# Antibody variants against a Spo0E family phosphatase

The target is an aspartyl-phosphate phosphatase of the Spo0E family, from Bacillaceae.

Target sequence: MTTGTSLEIQIEQLRKKMYHAYENNESYDHIIKISQKLDDLLNKLDNLKKTHKLNEKSGGRLYR

Starting antibody Fv, numbered sequentially along its heavy (H:) and light (L:) chains: VH: EVQLVESGGGLVQPGGSLRLSCAASGFFFFLFDMNWVRQAPGKGLEWVGEITRPTRGYTTHYAESVKGRFTISRDDSKNSLYLQMNSLKTEDTAVYYCARRHDFLLADFGEEYTKAPWGQGTTVTVSS VL: DIVMTQTPLSLSVTPGQPASISCKSSQSLEYLIGATLLNWVLQKPGQSPQRLIYEASNRDSGVPDRFSGSGSGTDFTLKISRVEAEDVGVYYCMQDRDLFTFGQGTKLEIK

The two are predicted to dock like this:
Amino acid sequence: MTTGTSLEIQIEQLRKKMYHAYENNESYDHIIKISQKLDDLLNKLDNLKKTHKLNEKSGGRLYR
Amino acid sequence: EVQLVESGGGLVQPGGSLRLSCAASGFFFFLFDMNWVRQAPGKGLEWVGEITRPTRGYTTHYAESVKGRFTISRDDSKNSLYLQMNSLKTEDTAVYYCARRHDFLLADFGEEYTKAPWGQGTTVTVSS
Amino acid sequence: DIVMTQTPLSLSVTPGQPASISCKSSQSLEYLIGATLLNWVLQKPGQSPQRLIYEASNRDSGVPDRFSGSGSGTDFTLKISRVEAEDVGVYYCMQDRDLFTFGQGTKLEIK
């Protein structure tokens, strides 16, 4: 089951993976794939938070 | 190190066109959303528009004052950002800056990703 | 659009005295993962803009510790504990939560 806390943990783990990919000079293709997955997780998290804010209006942009 | 260098400004008559360029160096350009910001003489900073990074689909957004007249593009293989300005008006007279959007996920990757580089800008003058 | 409102628009300060600039946004600048997407930018006379503070309270490298940012949600403050002559210029708050929006600017001068 995916929750906001679960997604936040996944985002942090993937961010660290991306940092290591930078430090090790991994290929553009690998870095872009990690970046895409991060953007996907951010979009999921944003959608979950919008579902929990029924009485508030949000005009922000979503990643991806 | 981390640099943004704007070019292509000049003097142009109302109704004319001009293409600005921004050369980026010292960081992975393809990871960042990029923006154009302008400053009219004696005025404050004004956002012009953005283009998102490849993983966000290269989507563009524009200030209402330039929508339909300006087009932003990027070439990640050349680390370059562009602003095509058509149907120029005297109120478009300004110094134009390119700006890298801060990415809170990358901010602690090292100094080159924490920085907020600003170039010298390029001056566009629209007058008869 | 998120509207940014700065007060005051002009400050005249004796060297060594504190200064404070307020910035209010029309919408919350809180984003995911605890990020607060508010920046402070200084433009010194004749120079390009330079960012001082990111994510509401983090000083950029090389920015003196007499500069501090605070606030959350829609209310933000930049403080300079002891103004020096090199601090003159125009200070902008800027949000990057939803596109970019700048405040009107606050001109800081030395008395």

Every structure here is predicted, and every statement about binding is inferred from those models, with nothing measured.

## CDR-H2 and target Asp39

What happens when the starting design takes the change H:Arg53 to Tyr?

The candidate is a poorer predicted binder. Arginine forms a salt bridge with target Asp39, which neutral tyrosine cannot do. The variant has no reliable modelled pose, so the lost charge pairing is only a likely cause. The start remains the working design.

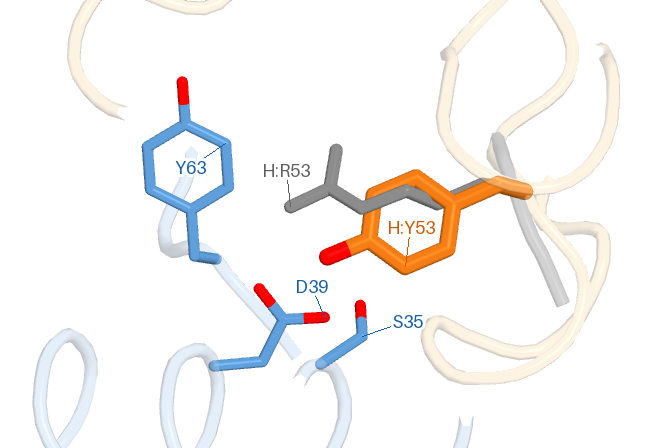
H:Arg53 to Tyr is laid onto the earlier pose, with the old side chain gray, the new one orange, and target Ser35, Asp39 and Tyr63 blue. Dashes in these pictures mark polar contacts in a single prediction; the text goes by what most predictions agree on, which may be fewer bonds.

How does H:Thr55 to Val fare in the same loop?

It is expected to be a much weaker binder. Threonine rests against target Ile32, Ser35 and Gln36 and hydrogen-bonds to Ser35 and Asp39, while the variant cannot be placed with confidence. Valine has nearly the same shape but a methyl in place of the hydroxyl, suggesting that the polar group matters. Threonine stays.

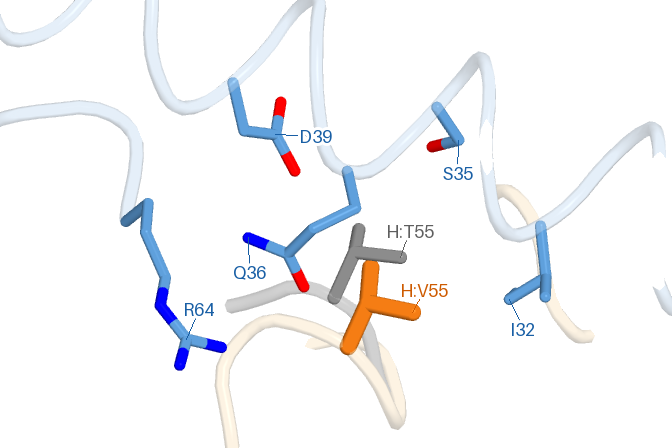
H:Thr55 to Val is laid onto the earlier pose, beside target Ile32, Ser35, Gln36 and Asp39.

What does H:Arg53 to Lys do?

It gives a poorer predicted binder, with an uncertain pose, and arginine is kept. Positive charge alone seems insufficient: the salt bridge to target Asp39 may depend on arginine's longer reach and forked guanidinium group.

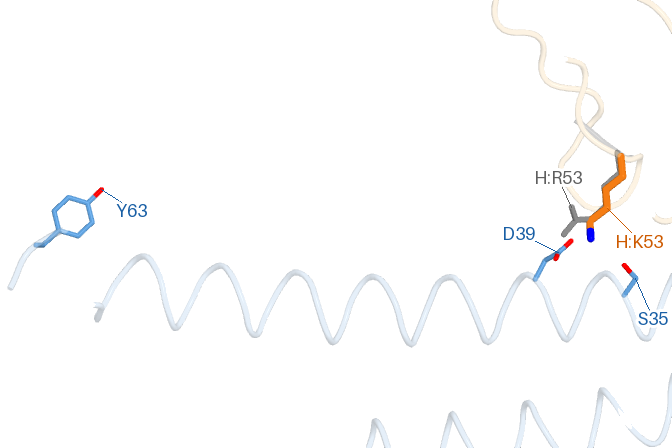
H:Arg53 to Lys is shown with target Ser35, Asp39 and Tyr63.

## CDR-L1 at position 31

What follows from L:Tyr31 to Lys?

A much weaker binder is expected, and the change is dropped. Tyrosine has no consistent target contact in the working design, and the variant yields no dependable pose, so the contacts do not explain the loss.

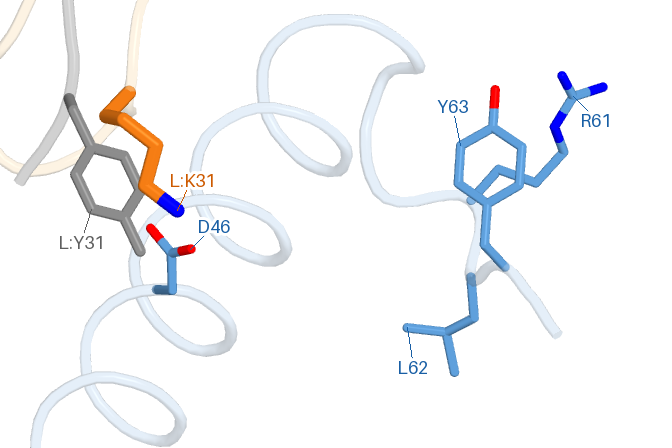
L:Tyr31 to Lys appears with target Asp46, Arg61, Leu62 and Tyr63.

And what about L:Tyr31 to Gly?

This candidate is a poorer predicted binder, again without a trustworthy pose. Glycine removes the side chain and loosens the backbone. Since lysine also does poorly, the aromatic ring may help shape the loop, and the working design retains it.

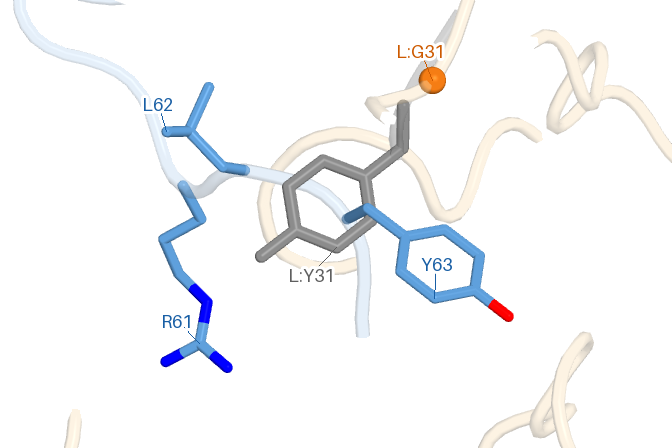
L:Tyr31 to Gly is drawn with target Arg61, Leu62 and Tyr63.

## CDR-H3 and target Arg15

How does H:Leu105 to Asp compare with the working design?

It is a far poorer predicted binder and is set aside. Leucine lies against target Arg15 and Leu42, and its backbone hydrogen-bonds to Arg15. Aspartate might look like a partner for that arginine, but no convincing pose emerges. The site probably needs a nonpolar side chain, since burying a carboxylate means stripping away its water.

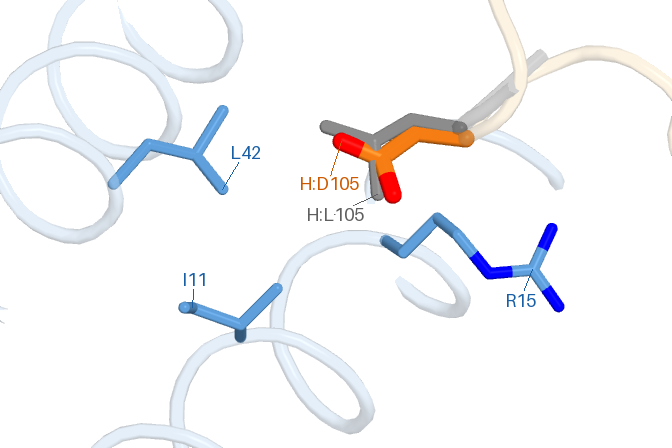
H:Leu105 to Asp is laid onto the earlier pose, among target Ile11, Arg15 and Leu42.

## CDR-L1 and target Glu8

What is the effect of L:Ile33 to Leu?

The candidate is a better predicted binder and becomes the working design. Isoleucine touches target Glu8 and Ile11, whereas leucine touches only Glu8 in this model. The contacts do not account for the gain, though leucine's branch, farther from the backbone, may fit the loop more comfortably.

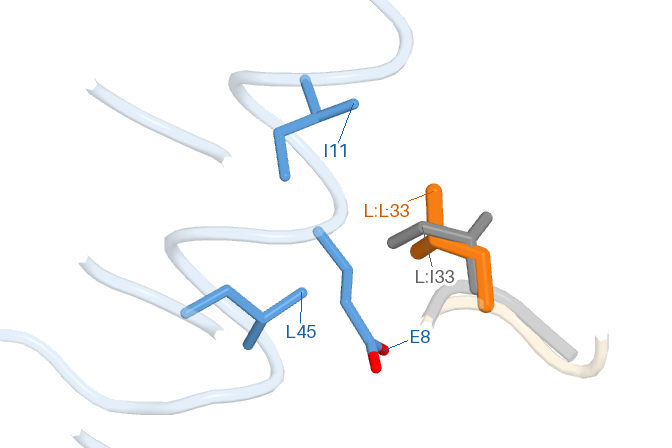
L:Ile33 to Leu is shown with target Glu8, Ile11 and Leu45.

From there, what does L:Leu33 to Arg bring?

It is expected to be a far weaker binder, so leucine stays. Leucine sits against target Glu8, and although arginine could in principle pair with that acid, the variant has no reliable pose. A compact hydrophobic residue appears to suit this spot better than a long, charged one.

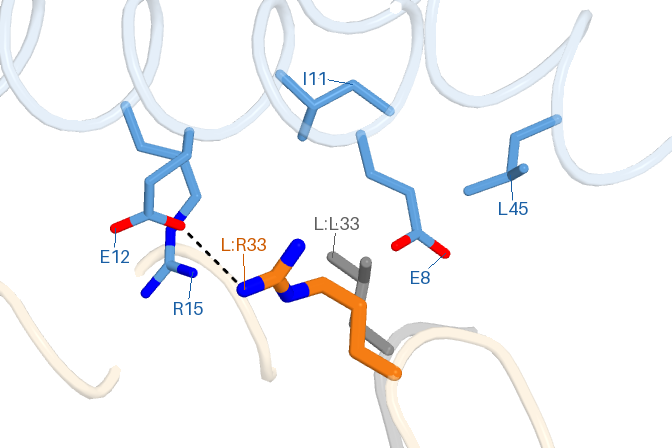
L:Leu33 to Arg appears with target Glu8, Ile11, Glu12, Arg15 and Leu45.

## CDR-H2 and CDR-H1 around target Ile32

How does the design respond to H:Thr55 to Tyr, in CDR-H2?

The result is a far poorer predicted binder. In the working design, threonine contacts target Ile32, Ser35 and Gln36, with a backbone hydrogen bond to Gln36 and a hydrogen bond to Asp39. Tyrosine presses against Ser35, Gln36 and Asp39 without those bonds, and the pose shifts.

H:Arg56 replaces H:Arg53 in the salt bridge to target Asp39, H:Leu31 loses target Met18, and H:Phe28 gains target Tyr28. The ring is probably too bulky for the original arrangement, and the change is discarded.

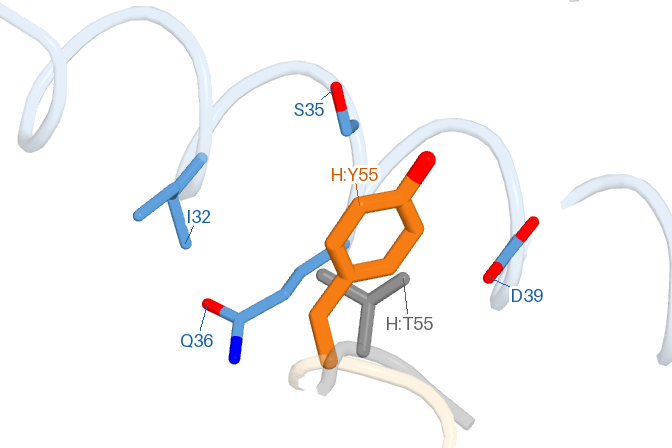
H:Thr55 to Tyr is drawn with target Ile32, Ser35, Gln36 and Asp39.

Where does H:Thr55 to Ala stand?

A weaker binder is expected. Alanine still touches target Ser35 and Gln36 but loses Ile32 and the hydrogen bonds. Taken with valine and tyrosine, this suggests that the position needs both small size and a hydroxyl. Threonine is retained.

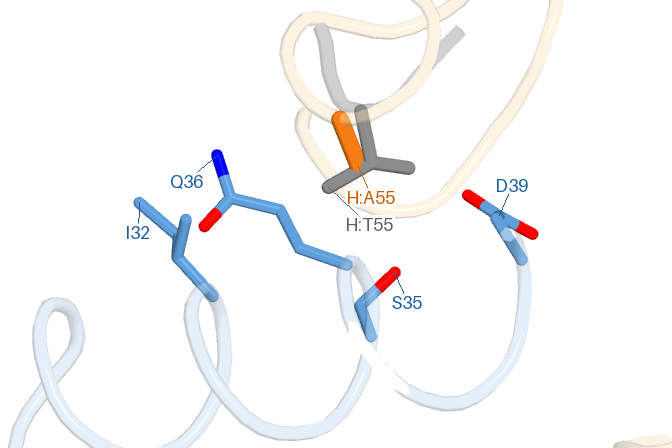
H:Thr55 to Ala is shown with target Ile32, Ser35, Gln36 and Asp39.

In CDR-H1, what comes of H:Phe30 to Tyr?

Predicted binding is about the same, and the change is not carried forward. Phenylalanine packs against target Tyr28, Ile31 and Ile32, and tyrosine keeps all but Ile31. Elsewhere, L:Tyr31 now touches target Tyr63 and hydrogen-bonds to its backbone, while L:Asp98 forms a salt bridge with target Arg61. These added contacts bring no net advantage.

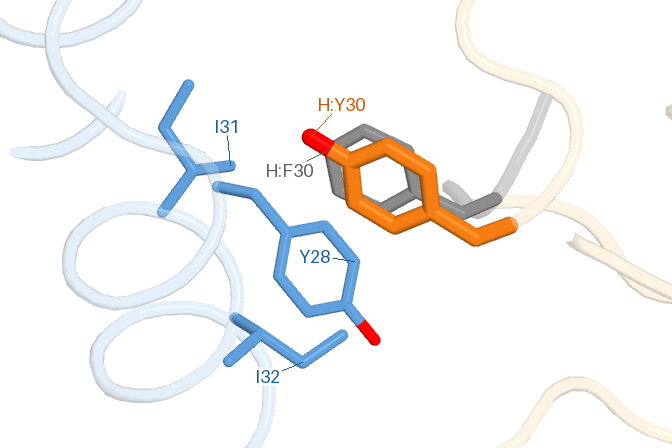
H:Phe30 to Tyr appears with target Tyr28, Ile31 and Ile32.

## CDR-H3 and CDR-L1

What does H:Tyr113 to Phe do in CDR-H3?

This candidate is expected to be a stronger binder and takes over as the working design. Both rings lie against target Tyr22, so no new contact at this position explains the gain. One possibility is that the hydroxyl carries a desolvation cost without finding a partner on the target.

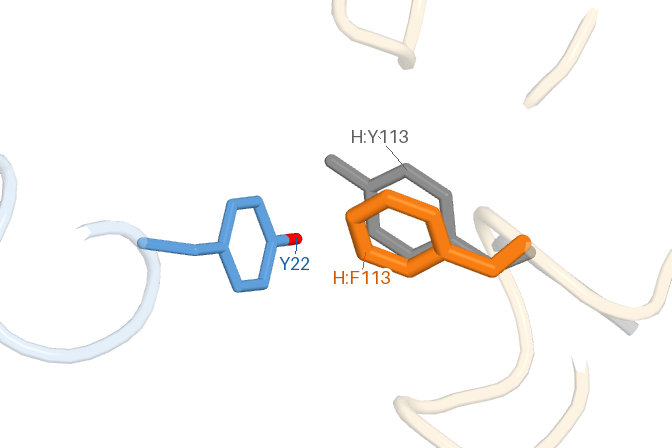
H:Tyr113 to Phe is shown beside target Tyr22.

With L:Leu33 and H:Phe113 in place, how does L:Tyr31 to Lys fare in CDR-L1?

It is again a far poorer predicted binder and is rejected. Tyrosine now grazes target Asp46 and Arg64, while lysine makes no lasting contact. Such faint contacts hardly explain so large a loss, which points to an indirect role for the ring.

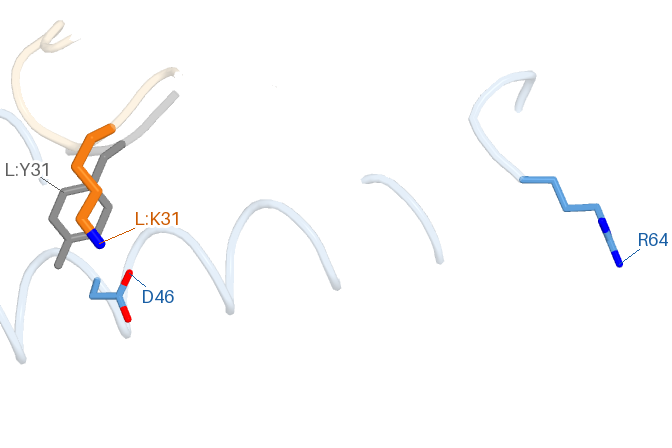
L:Tyr31 to Lys is drawn with target Asp46 and Arg64.

What happens with H:Glu111 to Pro, in CDR-H3?

The candidate is a comparable predicted binder, and glutamate stays. Neither residue engages the target consistently. The loop seems to tolerate both the lost charge and proline's stiffer backbone here.

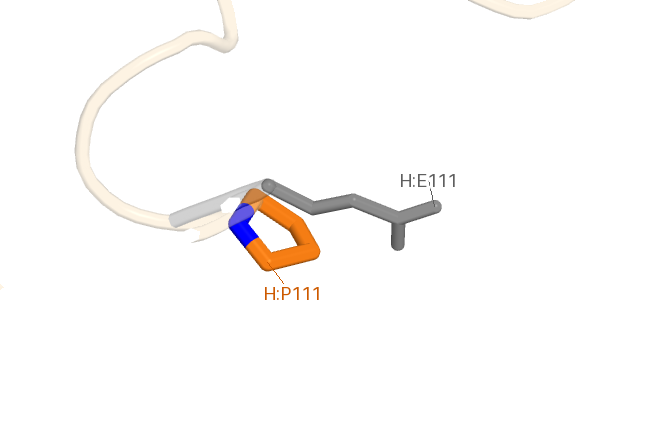
H:Glu111 to Pro is shown with no target residue close enough to draw.

How does the nearby H:Phe109 to Val turn out?

It makes a poorer predicted binder. Phenylalanine covers target Arg15, Met18 and Tyr19, whereas valine touches Met18, Tyr19 and Tyr22. The smaller side chain gives up Arg15 and probably cannot match the ring's broad packing surface, so phenylalanine remains.

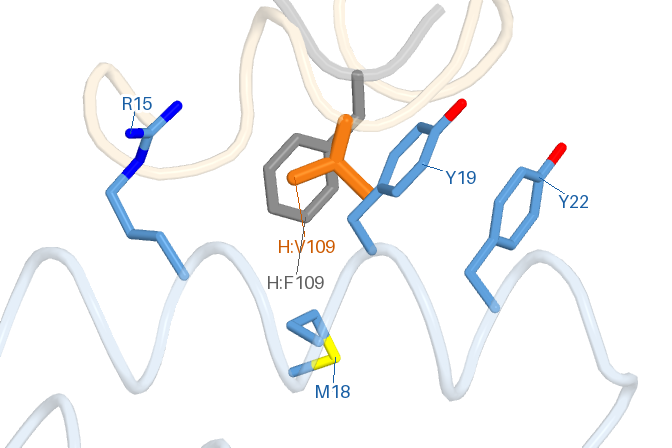
H:Phe109 to Val appears with target Arg15, Met18, Tyr19 and Tyr22.

## CDR-L1 and target Asp46

What is the outcome of L:Leu32 to Asp?

The candidate is expected to be a weaker binder and is not kept. Leucine nestles among target Leu42, Leu45, Asp46 and Lys49. Aspartate packs only against Leu45 and puts its negative charge near Asp46. Lost hydrophobic contact and charge repulsion probably both contribute.

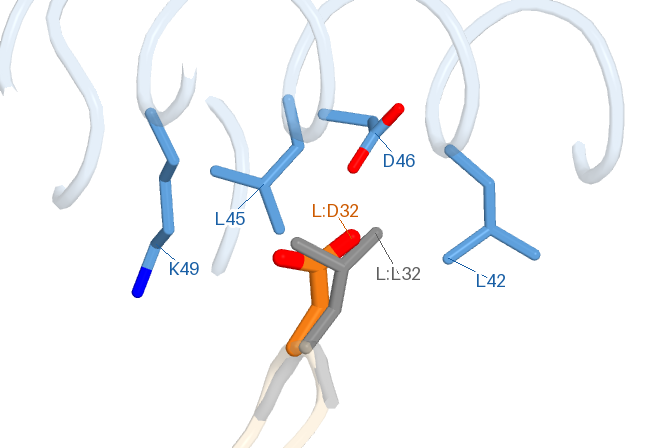
L:Leu32 to Asp is shown with target Leu42, Leu45, Asp46 and Lys49.

Next door, what does L:Tyr31 to Glu produce?

A poorer predicted binder results. Tyrosine's glancing contacts with target Asp46 and Arg64 give way to similarly faint ones with Leu62 and Tyr63. The pose moves, and H:Arg56 comes to rest on target Arg64. As with lysine and glycine, losing the ring may unsettle the loop, and tyrosine stays.

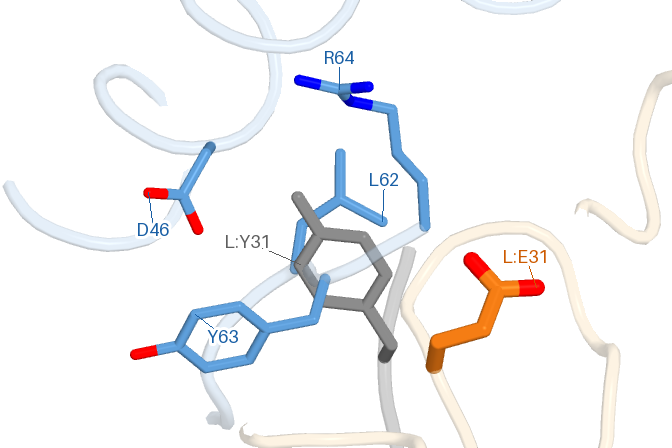
L:Tyr31 to Glu is drawn with target Asp46, Leu62, Tyr63 and Arg64.

## CDR-H1 and target Tyr28

How does H:Phe30 to Leu compare?

Expected binding is essentially unchanged, and the working design keeps phenylalanine. Of the ring's contacts with target Tyr28, Ile31 and Ile32, leucine holds only Ile32. H:Leu31 also loses target Ile31 and H:Thr55 loses target Ile32, but H:Phe28 picks up target Tyr28, which may compensate.

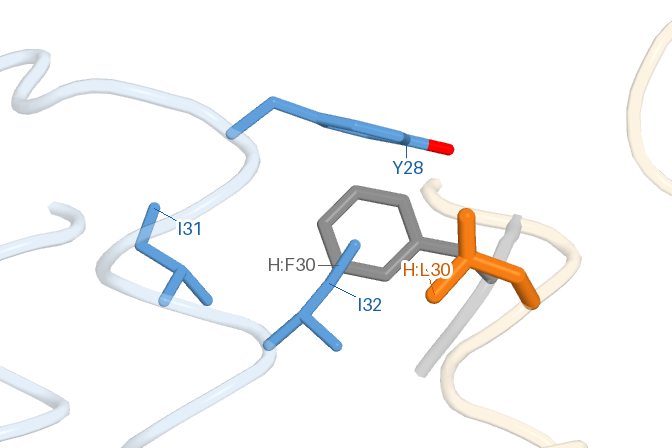
H:Phe30 to Leu appears with target Tyr28, Ile31 and Ile32.

## The whole interface

The best design overall carries L:Ile33 to Leu and H:Tyr113 to Phe. It is a far better predicted binder than the start, though its interface is modelled with only moderate confidence.

Its sequence: VH: EVQLVESGGGLVQPGGSLRLSCAASGFFFFLFDMNWVRQAPGKGLEWVGEITRPTRGYTTHYAESVKGRFTISRDDSKNSLYLQMNSLKTEDTAVYYCARRHDFLLADFGEEFTKAPWGQGTTVTVSS VL: DIVMTQTPLSLSVTPGQPASISCKSSQSLEYLLGATLLNWVLQKPGQSPQRLIYEASNRDSGVPDRFSGSGSGTDFTLKISRVEAEDVGVYYCMQDRDLFTFGQGTKLEIK

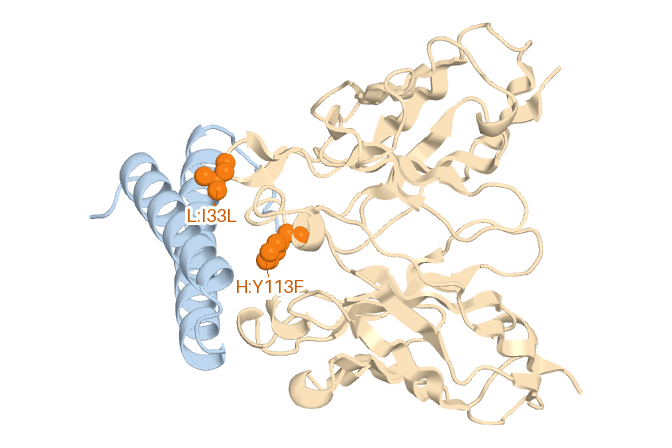
The whole complex shows the target in pale blue and the binder in pale orange, with L:Leu33 and H:Phe113 as orange spheres.

The predictions favor nonpolar side chains along the target's helices, supported by precise polar contacts. In CDR-H3, H:Leu105, H:Leu106, H:Phe109 and H:Phe113 cover target Arg15, Met18, Tyr19, Tyr22 and Leu42, with phenylalanine preferred over valine at H:109 and over tyrosine at H:113. H:Asp108 pairs with target Arg15 and H:Glu112 hydrogen-bonds to target Tyr22, although no candidate tests either.

Around target Asp39, the models favor arginine at H:53 and the small, hydroxyl-bearing threonine at H:55. H:Phe28, H:Phe30 and H:Leu31 gather around target Ile31, and H:30 also accepts tyrosine or leucine. On the light chain, they favor leucine at L:32, against target Leu42, Leu45, Asp46 and Lys49, and at L:33, which meets target Glu8 and Leu45 in this design. L:Tyr31 is worth keeping despite its sparse contacts.

The predictions argue against aspartate at H:105 or L:32 and arginine at L:33, even with an opposite charge nearby on the target. They also disfavor lysine or tyrosine at H:53, extra bulk or a missing hydroxyl at H:55, and removal of the ring at L:31.